# Mutating an antibody Fv against a cyanobacterial nuclear transport factor 2 family protein

The target was a nuclear transport factor 2 family protein from Cyanophyceae: MSNANTELLLQWANLWSSGNVESFLSLFTEDCDYEDVAFSMVSKGKEQLRDFFIATRTALPDLKINVQSCFASETNGALEWVMQGTHKEAFHNVPASHQIIEVRGVTFINLENGKIKTNKDYYNLATLLQQIGMLPQF

The starting Fv, with VH and VL each numbered sequentially, was: VH: QITLKESGPTLVKPTQTLTLTCTFSGFSSSDPLTVFSWIRQPPGKALEWLALIVLDDLKLNNPSLKSRLTVTKDTSKNQVVLTMTNMDPVDTATYYCARLGSGNALEYWGQGTLVTVSS VL: DIQMTQSPSSLSTSVGDRVTITCRASQGNIKRFAWYQQKPGKAPKLLIYEVSKLASGVASRFSGSGSGTDFTFTISSLQPEDVATYFCQQSKKVPLTFGQGTKLEIK

Predicted complex (target, then binder):
């Protein structure tokens, strides 16, 4: 049970890295709530989550999520990860920078019947924006 | 068409607080990566960067003015607001609102508003 | 702070002439480097970003080059409408800083 939920969290990272959107969505409940806390963006349900996944993978087609640690109970779990990629396409109003990003983060997940009900991604937005040249060094 | 327009008082007495509002249109304020900046230019002098804002919790101020500046973004009104405390005659300048664009350079500028600080 | 020093401070030349303005930064490795044009009573207009890239709608007679600490802005053939003050600017490090400006006039 905790092994199965831990494996589900590892699949979360693997599917972000492989870019298989339909397999990624299969990890979630139909009424999931996916929040990118750094961008203050919320995707409600699988259709909005699909759009977010595709937009992210379009901007970062070589995205890799490297898990540093993770744990899960029956009802929740978390991952500590490092996100790497190259900013090759526009993301929102930011034109492609062609810069390499490397950002540490944490994802907190609530589970319902072995599927992800809520997902919150926490990372340092200023680090990301500095790496892509949008913010100056402090 | 992207437009920005500064509004606020044109005359301020020393020690008063200046509040300037930048009203923008032609793009969504809800895009989290839209970066706004305030810049001023004293008459006949170089431009001076004041601040930038991306999100309520992601703001950078010029260190020389840091304690005097507050920048906020009101997405419901398409506005960015600059507050500058303890005004002095040396703060007399044209104040500009700007938005980042190509290459994250200051591509879109308001027309500017002259603020005169005198007794 | 990164100081930006422009040269010359003013320049008077003829229509059709090649114009060169230089800017030196007090610290190197600047890639986020821009040039602006400002006419009296108007806001600055972005001409060049990322050292050498032409902003949208900007005439091809304008160009930029340089690396490290030394940057050059060029007008290949001066036109009457190019009478303005020109500024360099860095956005590598807070505070963002501008050059003092170069006032360009026609003889």
């Amino acid at each position: 049970m905790s092994n199965a939920n831990t494996e589900l969290l590892l699949q979360w990272a693997n599917l972000w890295s492989s870019g298989n959107v339909e397999s990624f969505l299969s990890l979630f409940t139909e009424d999931c709530d996916y929040e990118d806390v750094a961008f203050s963006m919320v995707s409600k349900g699988k259709e909005q989550l699909r759009d977010f996944f595709i937009a992210t993978r379009t901007a970062l087609p070589d995205l890799k999520i490297n898990v540093q640690s993770c744990f899960a109970s029956e009802t929740n779990g978390a991952l500590e990860w490092v996100m790497q990629g190259t900013h090759k396409e526009a993301f929102h109003n930011v034109p492609a920078s062609h810069q390499i990003i490397e950002v540490r983060g944490v994802t907190f997940i609530n589970l319902e019947n072995g599927k992800i009900k809520t997902n919150k991604d926490y990372y340092n937005l200023a680090t990301l924006l500095q790496q892509i040249g949008m913010l100056p060094q402090f | 068409q992207i437009t920005l327009k500064e509004s606020g008082p044109t005359l301020v007495k020393p020690t008063q607080t200046l509040t300037l509002t930048c009203t923008f249109s032609g793009f969504s304020s809800s895009d989290p990566l839209t970066v706004f900046s305030w810049i001023r230019q004293p008459p006949g002098k170089a431009l001076e960067w004041l601040a930038l804002i991306v999100l309520d919790d992601l703001k950078l101020n010029n260190p020389s003015l840091k304690s005097r500046l507050t920048v906020t973004k009101d997405t419901s009104k398409n506005q960015v607001v600059l507050t500058m405390t303890n005004m002095d005659p040396v703060d007399t300048a044209t104040y500009y609102c700007a938005r980042l664009g190509s290459g994250n350079a200051l591509e879109y500028w308001g027309q500017g508003t002259l603020v005169t600080v005198s007794s | 702070d990164i100081q930006m020093t422009q040269s010359p401070s003013s320049l008077s030349t003829s229509v059709g002439d090649r114009v060169t303005i230089t800017c030196r930064a007090s610290q190197g490795n600047i890639k986020r480097f821009a040039w602006y044009q400002q006419k009296p009573g108007k806001a600055p207009k972005l001409l060049i970003y990322e050292v050498s890239k032409l902003a949208s709608g900007v005439a091809s007679r304008f160009s930029g080059s340089g690396s490290g600490t030394d940057f050059t802005f060029t007008i290949s053939s001066l036109q009457p409408e190019d009478v303005a003050t020109y500024f360099c600017q860095q956005s590598k490090k807070v505070p963002l800083t501008f050059g003092q400006g170069t006032k360009l006039e026609i003889k």

All structures and changes in binding described here were predicted by computation, and none was measured.

## VL p.Lys93Ser

The first variant, VL p.Lys93Ser in CDR-L3, was about as likely to bind as the starting design, by the model. Serine rested against target Gln137 just as lysine had, which suggested that this contact did not need a long, charged side chain.

Elsewhere, VH Gly103 and Asn104 gained hydrogen bonds to the target backbone around Gly133 and Met134, while VL Arg32 let go of target Gly133 and VH Pro32 of target Met41. The starting design remained the baseline, the best design so far.

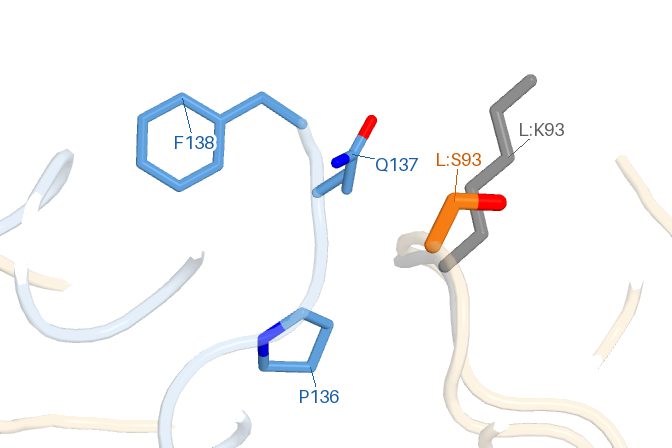
VL p.Lys93Ser beside target Pro136, Gln137 and Phe138, with the old side chain in gray, the new one in orange and target residues in blue. Throughout, dashed lines are the polar contacts of just the one model drawn; a bond that most other predictions lack is treated as absent in the text.

## VH p.Arg99Ser + VL p.Ser91Val

Combining VH p.Arg99Ser + VL p.Ser91Val was predicted to destabilize the complex. In CDR-H3, Arg99 had only grazed target Asn93, and serine made no lasting contact. In CDR-L3, position 91 brushed target Pro136 as either serine or valine. These marginal contacts did not explain the loss, and neither mutation was kept.

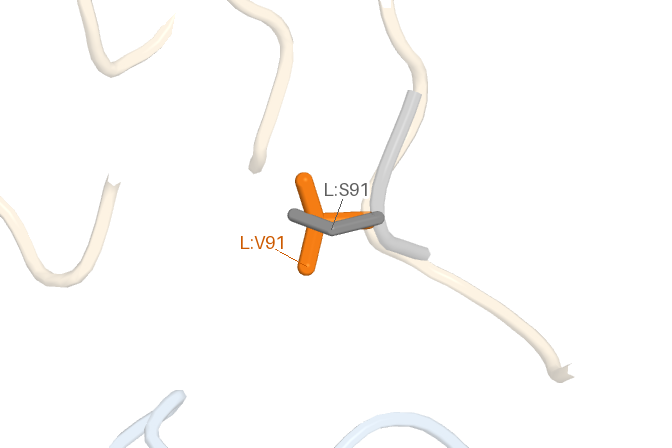
VL p.Ser91Val, with no target residue near enough to be drawn.

## VH p.Val35Ile + VL p.Arg32Asn

With VH p.Val35Ile + VL p.Arg32Asn, the Fv became more likely to bind, by the model. Isoleucine at CDR-H1 position 35 only skimmed target Met134, like the valine before it. In CDR-L1, Arg32 had lain against target Gly133 and hydrogen-bonded to its backbone, whereas the shorter, neutral asparagine scarcely reached it.

The new contacts appeared at other VH positions: Pro32 met target His92, the Leu33 backbone hydrogen-bonded to target Asn93 as Asp31 lost its own bond there, and Leu60 replaced Leu52 against target Leu135. The benefit may therefore have come from a resettling of the interface, although neither mutation could be credited alone. Both entered the baseline.

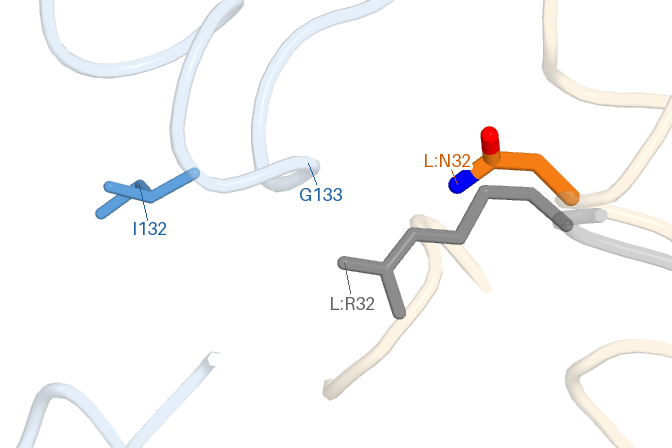
VL p.Arg32Asn beside target Ile132 and Gly133.

## VH p.Leu33Phe + VL p.Leu96Arg

A large destabilization of the complex was predicted for VH p.Leu33Phe + VL p.Leu96Arg. Leu33, in CDR-H1, had nestled among target Phe39, Val94 and Leu129. Phenylalanine kept Phe39 and Val94 and reached target Met41 and Phe91, but gave up Leu129 and the backbone hydrogen bond to Asn93. In CDR-L3, Leu96 had pressed on target Pro136, whereas arginine only grazed that residue and Met134.

A bulky ring in a space suited to leucine could have been costly, as could a charge beside nonpolar side chains. The variant did not separate these effects, and both mutations were dropped.

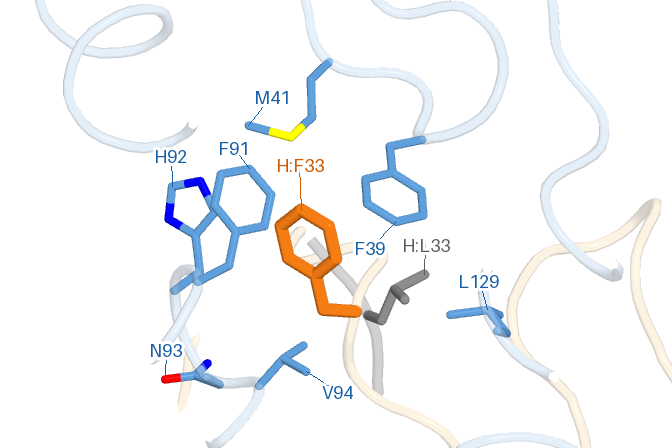
VH p.Leu33Phe among target Phe39, Met41, Phe91, Asn93, Val94 and Leu129.

## VH p.Leu58Val

The CDR-H2 mutation VH p.Leu58Val left the Fv less likely to bind, by the model. Leucine had spanned target Leu125 and Ala126, in a helix, and Leu135, in a loop. Valine retained only Ala126. Although also hydrophobic, it is a carbon shorter and apparently could not bridge this patch. The baseline kept leucine.

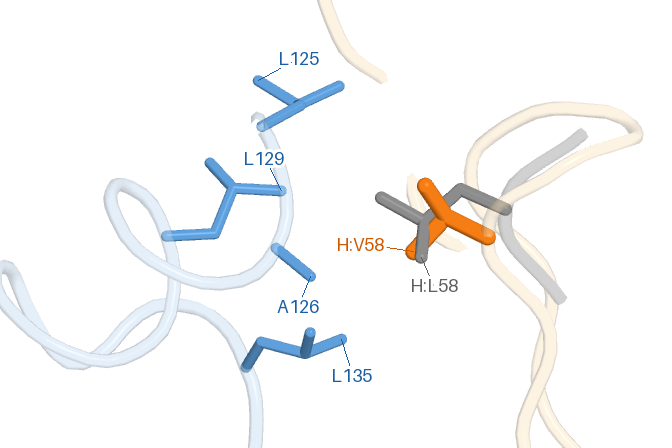
VH p.Leu58Val facing target Leu125, Ala126, Leu129 and Leu135.

## VH p.Leu33Tyr

VH p.Leu33Tyr was predicted to destabilize the complex and was set aside. Tyrosine preserved leucine's contacts with target Phe39, Val94 and Leu129, kept the backbone hydrogen bond to Asn93, and added Met134. VH Asn104 also gained a hydrogen bond to the backbone of target Gly133, while VH Leu60 lost target Leu135.

The contacts alone did not account for this result. One possibility was that a large ring with a polar hydroxyl fitted this nonpolar site poorly, even though it touched more of the target.

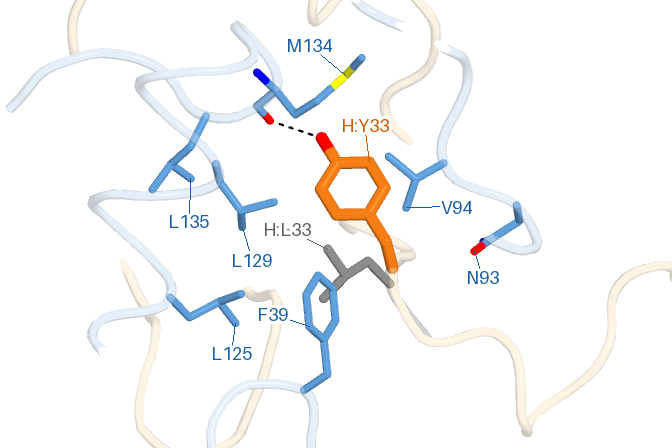
VH p.Leu33Tyr among target Phe39, Asn93, Val94, Leu129 and Met134.

## VH p.Leu58Phe + p.Leu60Val

By the model, the variant carrying VH p.Leu58Phe + p.Leu60Val was far less likely to bind. Phenylalanine at 58 held on to target Ala126 and reached Phe138, but lost Leu125 and Leu135. Valine at 60 kept target Phe138 and also lost Leu135.

VH Leu52 picked up target Leu135, evidently without making up the difference. The original CDR-H2 leucines seemed to match this hydrophobic surface better than a larger and a smaller residue together, and both stayed in the baseline.

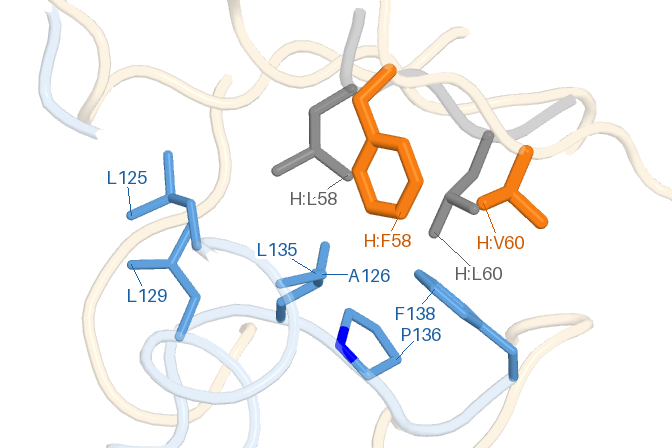
VH p.Leu58Phe + p.Leu60Val opposite target Leu125, Ala126, Leu135 and Phe138.

## VH p.Glu107Asp

Predicted stability was essentially unchanged by VH p.Glu107Asp. Neither acidic residue made a lasting contact with the target from this CDR-H3 position, so shortening the side chain while keeping its charge plausibly mattered little. VH Leu100 gained contact with target Pro136, and VH Leu60 parted from target Leu135. The mutation was not carried forward.

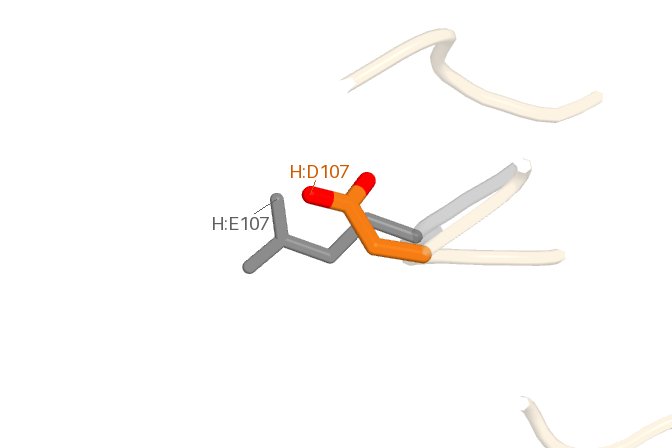
VH p.Glu107Asp, with no target residue close enough to appear.

## VH p.Asp31Asn

The model rated VH p.Asp31Asn, in CDR-H1, less likely to bind than the baseline. Both residues leaned on target Asn93, but their surroundings differed. VH Pro32 lost target His92, VH Leu60 lost target Leu135, and VH Leu33 gained target Leu125 while losing its backbone hydrogen bond to Asn93.

Asparagine has nearly the shape of aspartate without the charge, so the carboxylate may have helped to position the loop. Aspartate was retained.

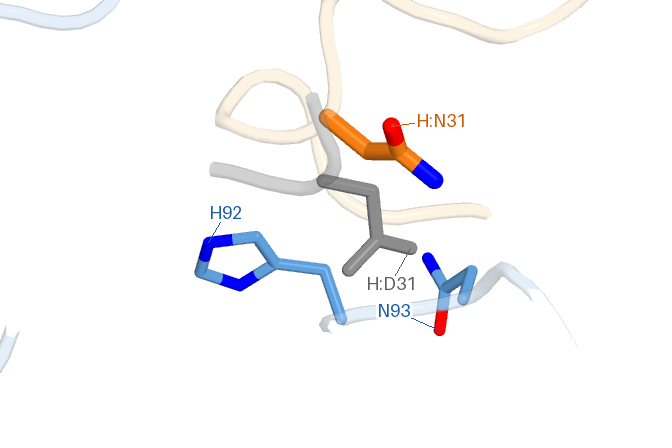
VH p.Asp31Asn next to target His92 and Asn93.

## VH p.Leu33Ile

Exchanging isomers with VH p.Leu33Ile was predicted to destabilize the complex. Isoleucine still met target Phe39 and Val94, but touched Leu125 in place of Leu129 and lacked the backbone hydrogen bond to Asn93. VH Leu60 again lost target Leu135.

Isoleucine matches leucine in size but branches closer to the backbone. Together with the tyrosine result, this suggested that the site was sensitive to shape as well as hydrophobicity. The baseline did not change.

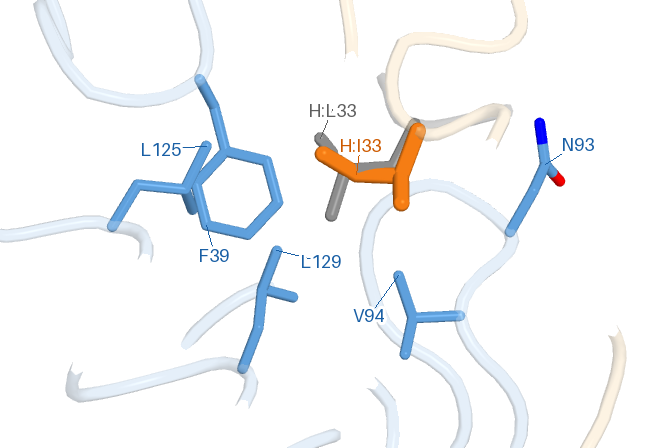
VH p.Leu33Ile among target Phe39, Asn93, Val94, Leu125 and Leu129.

## VH p.Leu33Gln + VL p.Lys92His

Binding became less likely, by the model, with VH p.Leu33Gln + VL p.Lys92His. Glutamine retained only target Val94, losing Phe39, Leu129 and the hydrogen bond to Asn93. In CDR-L3, histidine preserved lysine's backbone-to-backbone hydrogen bond with target Gln137. VH Pro32 lost target Met41 and His92, and VH Leu58 lost target Ala126, although VH Ile35 and Gly103 gained contacts with target Leu135 and Gly133, respectively.

A polar amide in a hydrophobic site was a plausible cause, but neither mutation was tried alone. Both were discarded.

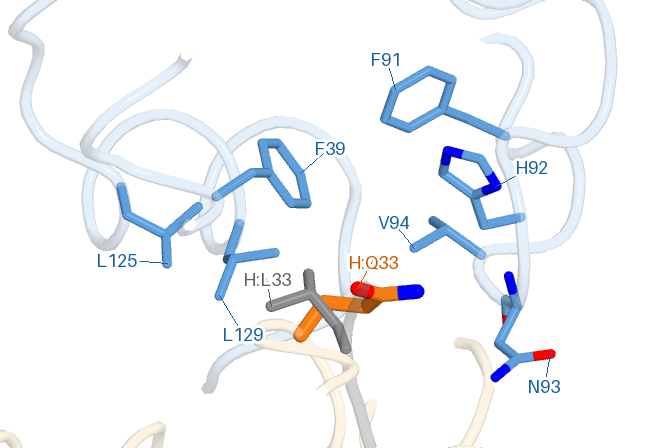
VH p.Leu33Gln among target Phe39, Asn93, Val94 and Leu129.

## VH p.Pro32Leu

VH p.Pro32Leu was predicted to stabilize the complex and joined the baseline. Proline at this CDR-H1 position had touched target Met41, Phe91 and His92. Leucine kept these, extended to Phe39 and formed a backbone hydrogen bond with Asn93, while neighboring VH Leu33 gave up target Phe39.

Leucine reaches farther than proline, constrains the main chain less and has a backbone NH available for hydrogen bonding. Any of these features could have helped the loop settle against this largely aromatic patch.

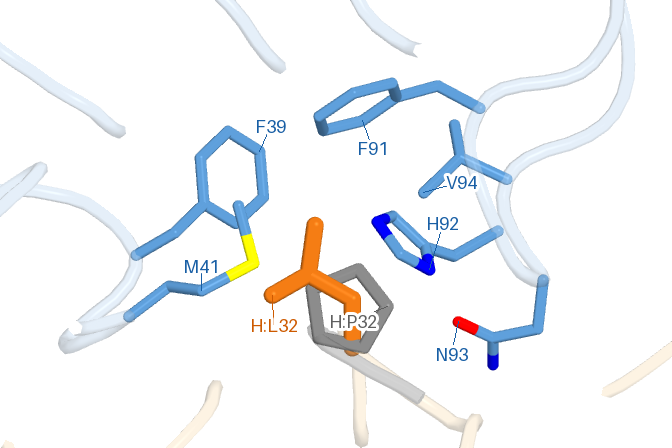
VH p.Pro32Leu against target Phe39, Met41, Phe91, His92 and Asn93.

## VH p.Leu33Pro

Introducing VH p.Leu33Pro made the new baseline far less likely to bind, by the model. Leucine had contacted target Val94, Leu129 and Met134 and hydrogen-bonded to Asn93 through its backbone. Proline touched only Phe39. VH Leu55 and Leu60 lost target Phe39 and Leu135, respectively, and VH Asn104 traded its hydrogen bond to target Met134 for contacts with Leu135 and Pro136.

Proline's compact ring and missing NH probably cost both the packing and the hydrogen bond at position 33. Leucine stayed.

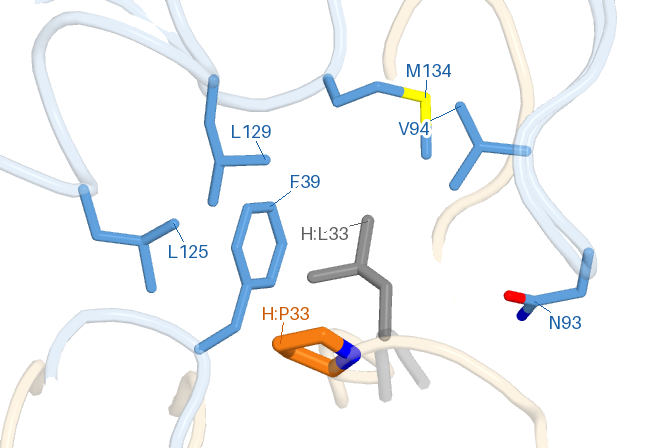
VH p.Leu33Pro near target Phe39, Asn93, Val94, Leu129 and Met134.

## VH p.Asn104Val

In CDR-H3, VH p.Asn104Val was predicted to stabilize the complex and was kept. Asparagine had rested on target Met134 and hydrogen-bonded to its backbone. Valine maintained the packing without the bond, and VL Val94 gained contact with target Phe138.

A nonpolar side chain may simply have been a better neighbor for methionine. A polar group must shed water to enter an interface, and a hydrogen bond does not always repay that cost.

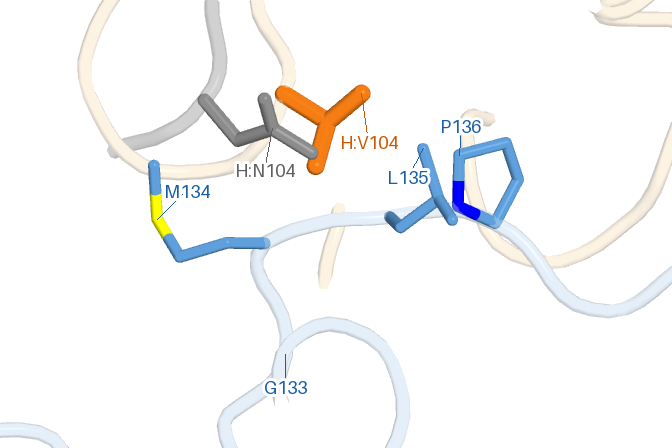
VH p.Asn104Val beside target Gly133, Met134, Leu135 and Pro136.

## The final design

The best design combined VH p.Pro32Leu + p.Val35Ile + p.Asn104Val with VL p.Arg32Asn. By the model, it was far more likely to bind than the starting Fv, and its interface was predicted with confidence.

Its sequence was: VH: QITLKESGPTLVKPTQTLTLTCTFSGFSSSDLLTIFSWIRQPPGKALEWLALIVLDDLKLNNPSLKSRLTVTKDTSKNQVVLTMTNMDPVDTATYYCARLGSGVALEYWGQGTLVTVSS VL: DIQMTQSPSSLSTSVGDRVTITCRASQGNIKNFAWYQQKPGKAPKLLIYEVSKLASGVASRFSGSGSGTDFTFTISSLQPEDVATYFCQQSKKVPLTFGQGTKLEIK

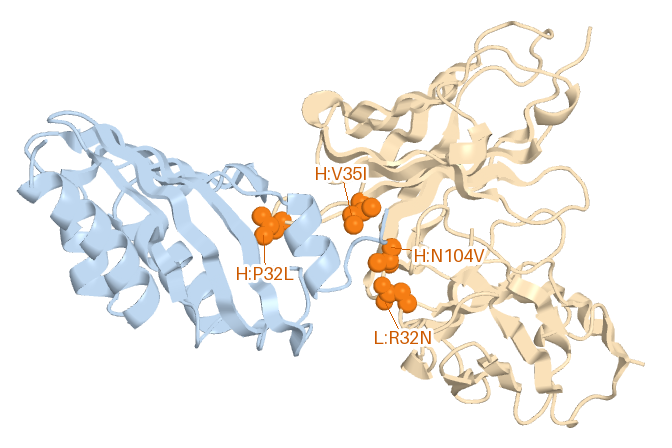
The whole final complex, with the target in pale blue, the binder in pale orange and the side chains that differ from the start as orange spheres.

## What the predictions favored for this target

The predictions favored aliphatic side chains on a largely hydrophobic surface, supported by backbone hydrogen bonds. VH Leu32 covered target Phe39, Met41, Phe91 and His92, VH Leu33 covered target Val94, Leu129 and Met134, and both backbones bonded to target Asn93. Aspartate was preferred to asparagine at VH 31. In CDR-H2, leucines at 58 and 60 met target Ala126 and the loop from Leu135 to Phe138, while a small nonpolar residue at VH 104 suited target Met134.

VL held the same target loop. Its backbone at 92 and 94 bonded to target Gln137, its Val94 and Leu96 lay against target Pro136, and in the final model its Asn32 bonded to the backbone of target Gly133. Serine at VL 93 and aspartate at VH 107 were tolerated.

Above all, the predictions argued against replacing VH Leu33: tyrosine, isoleucine and proline each fared worse alone, as did phenylalanine and glutamine in paired mutations. They also disfavored shortening VH Leu58, resizing VH Leu58 and Leu60 together and, less certainly, placing a charge at VL 96 beside target Pro136.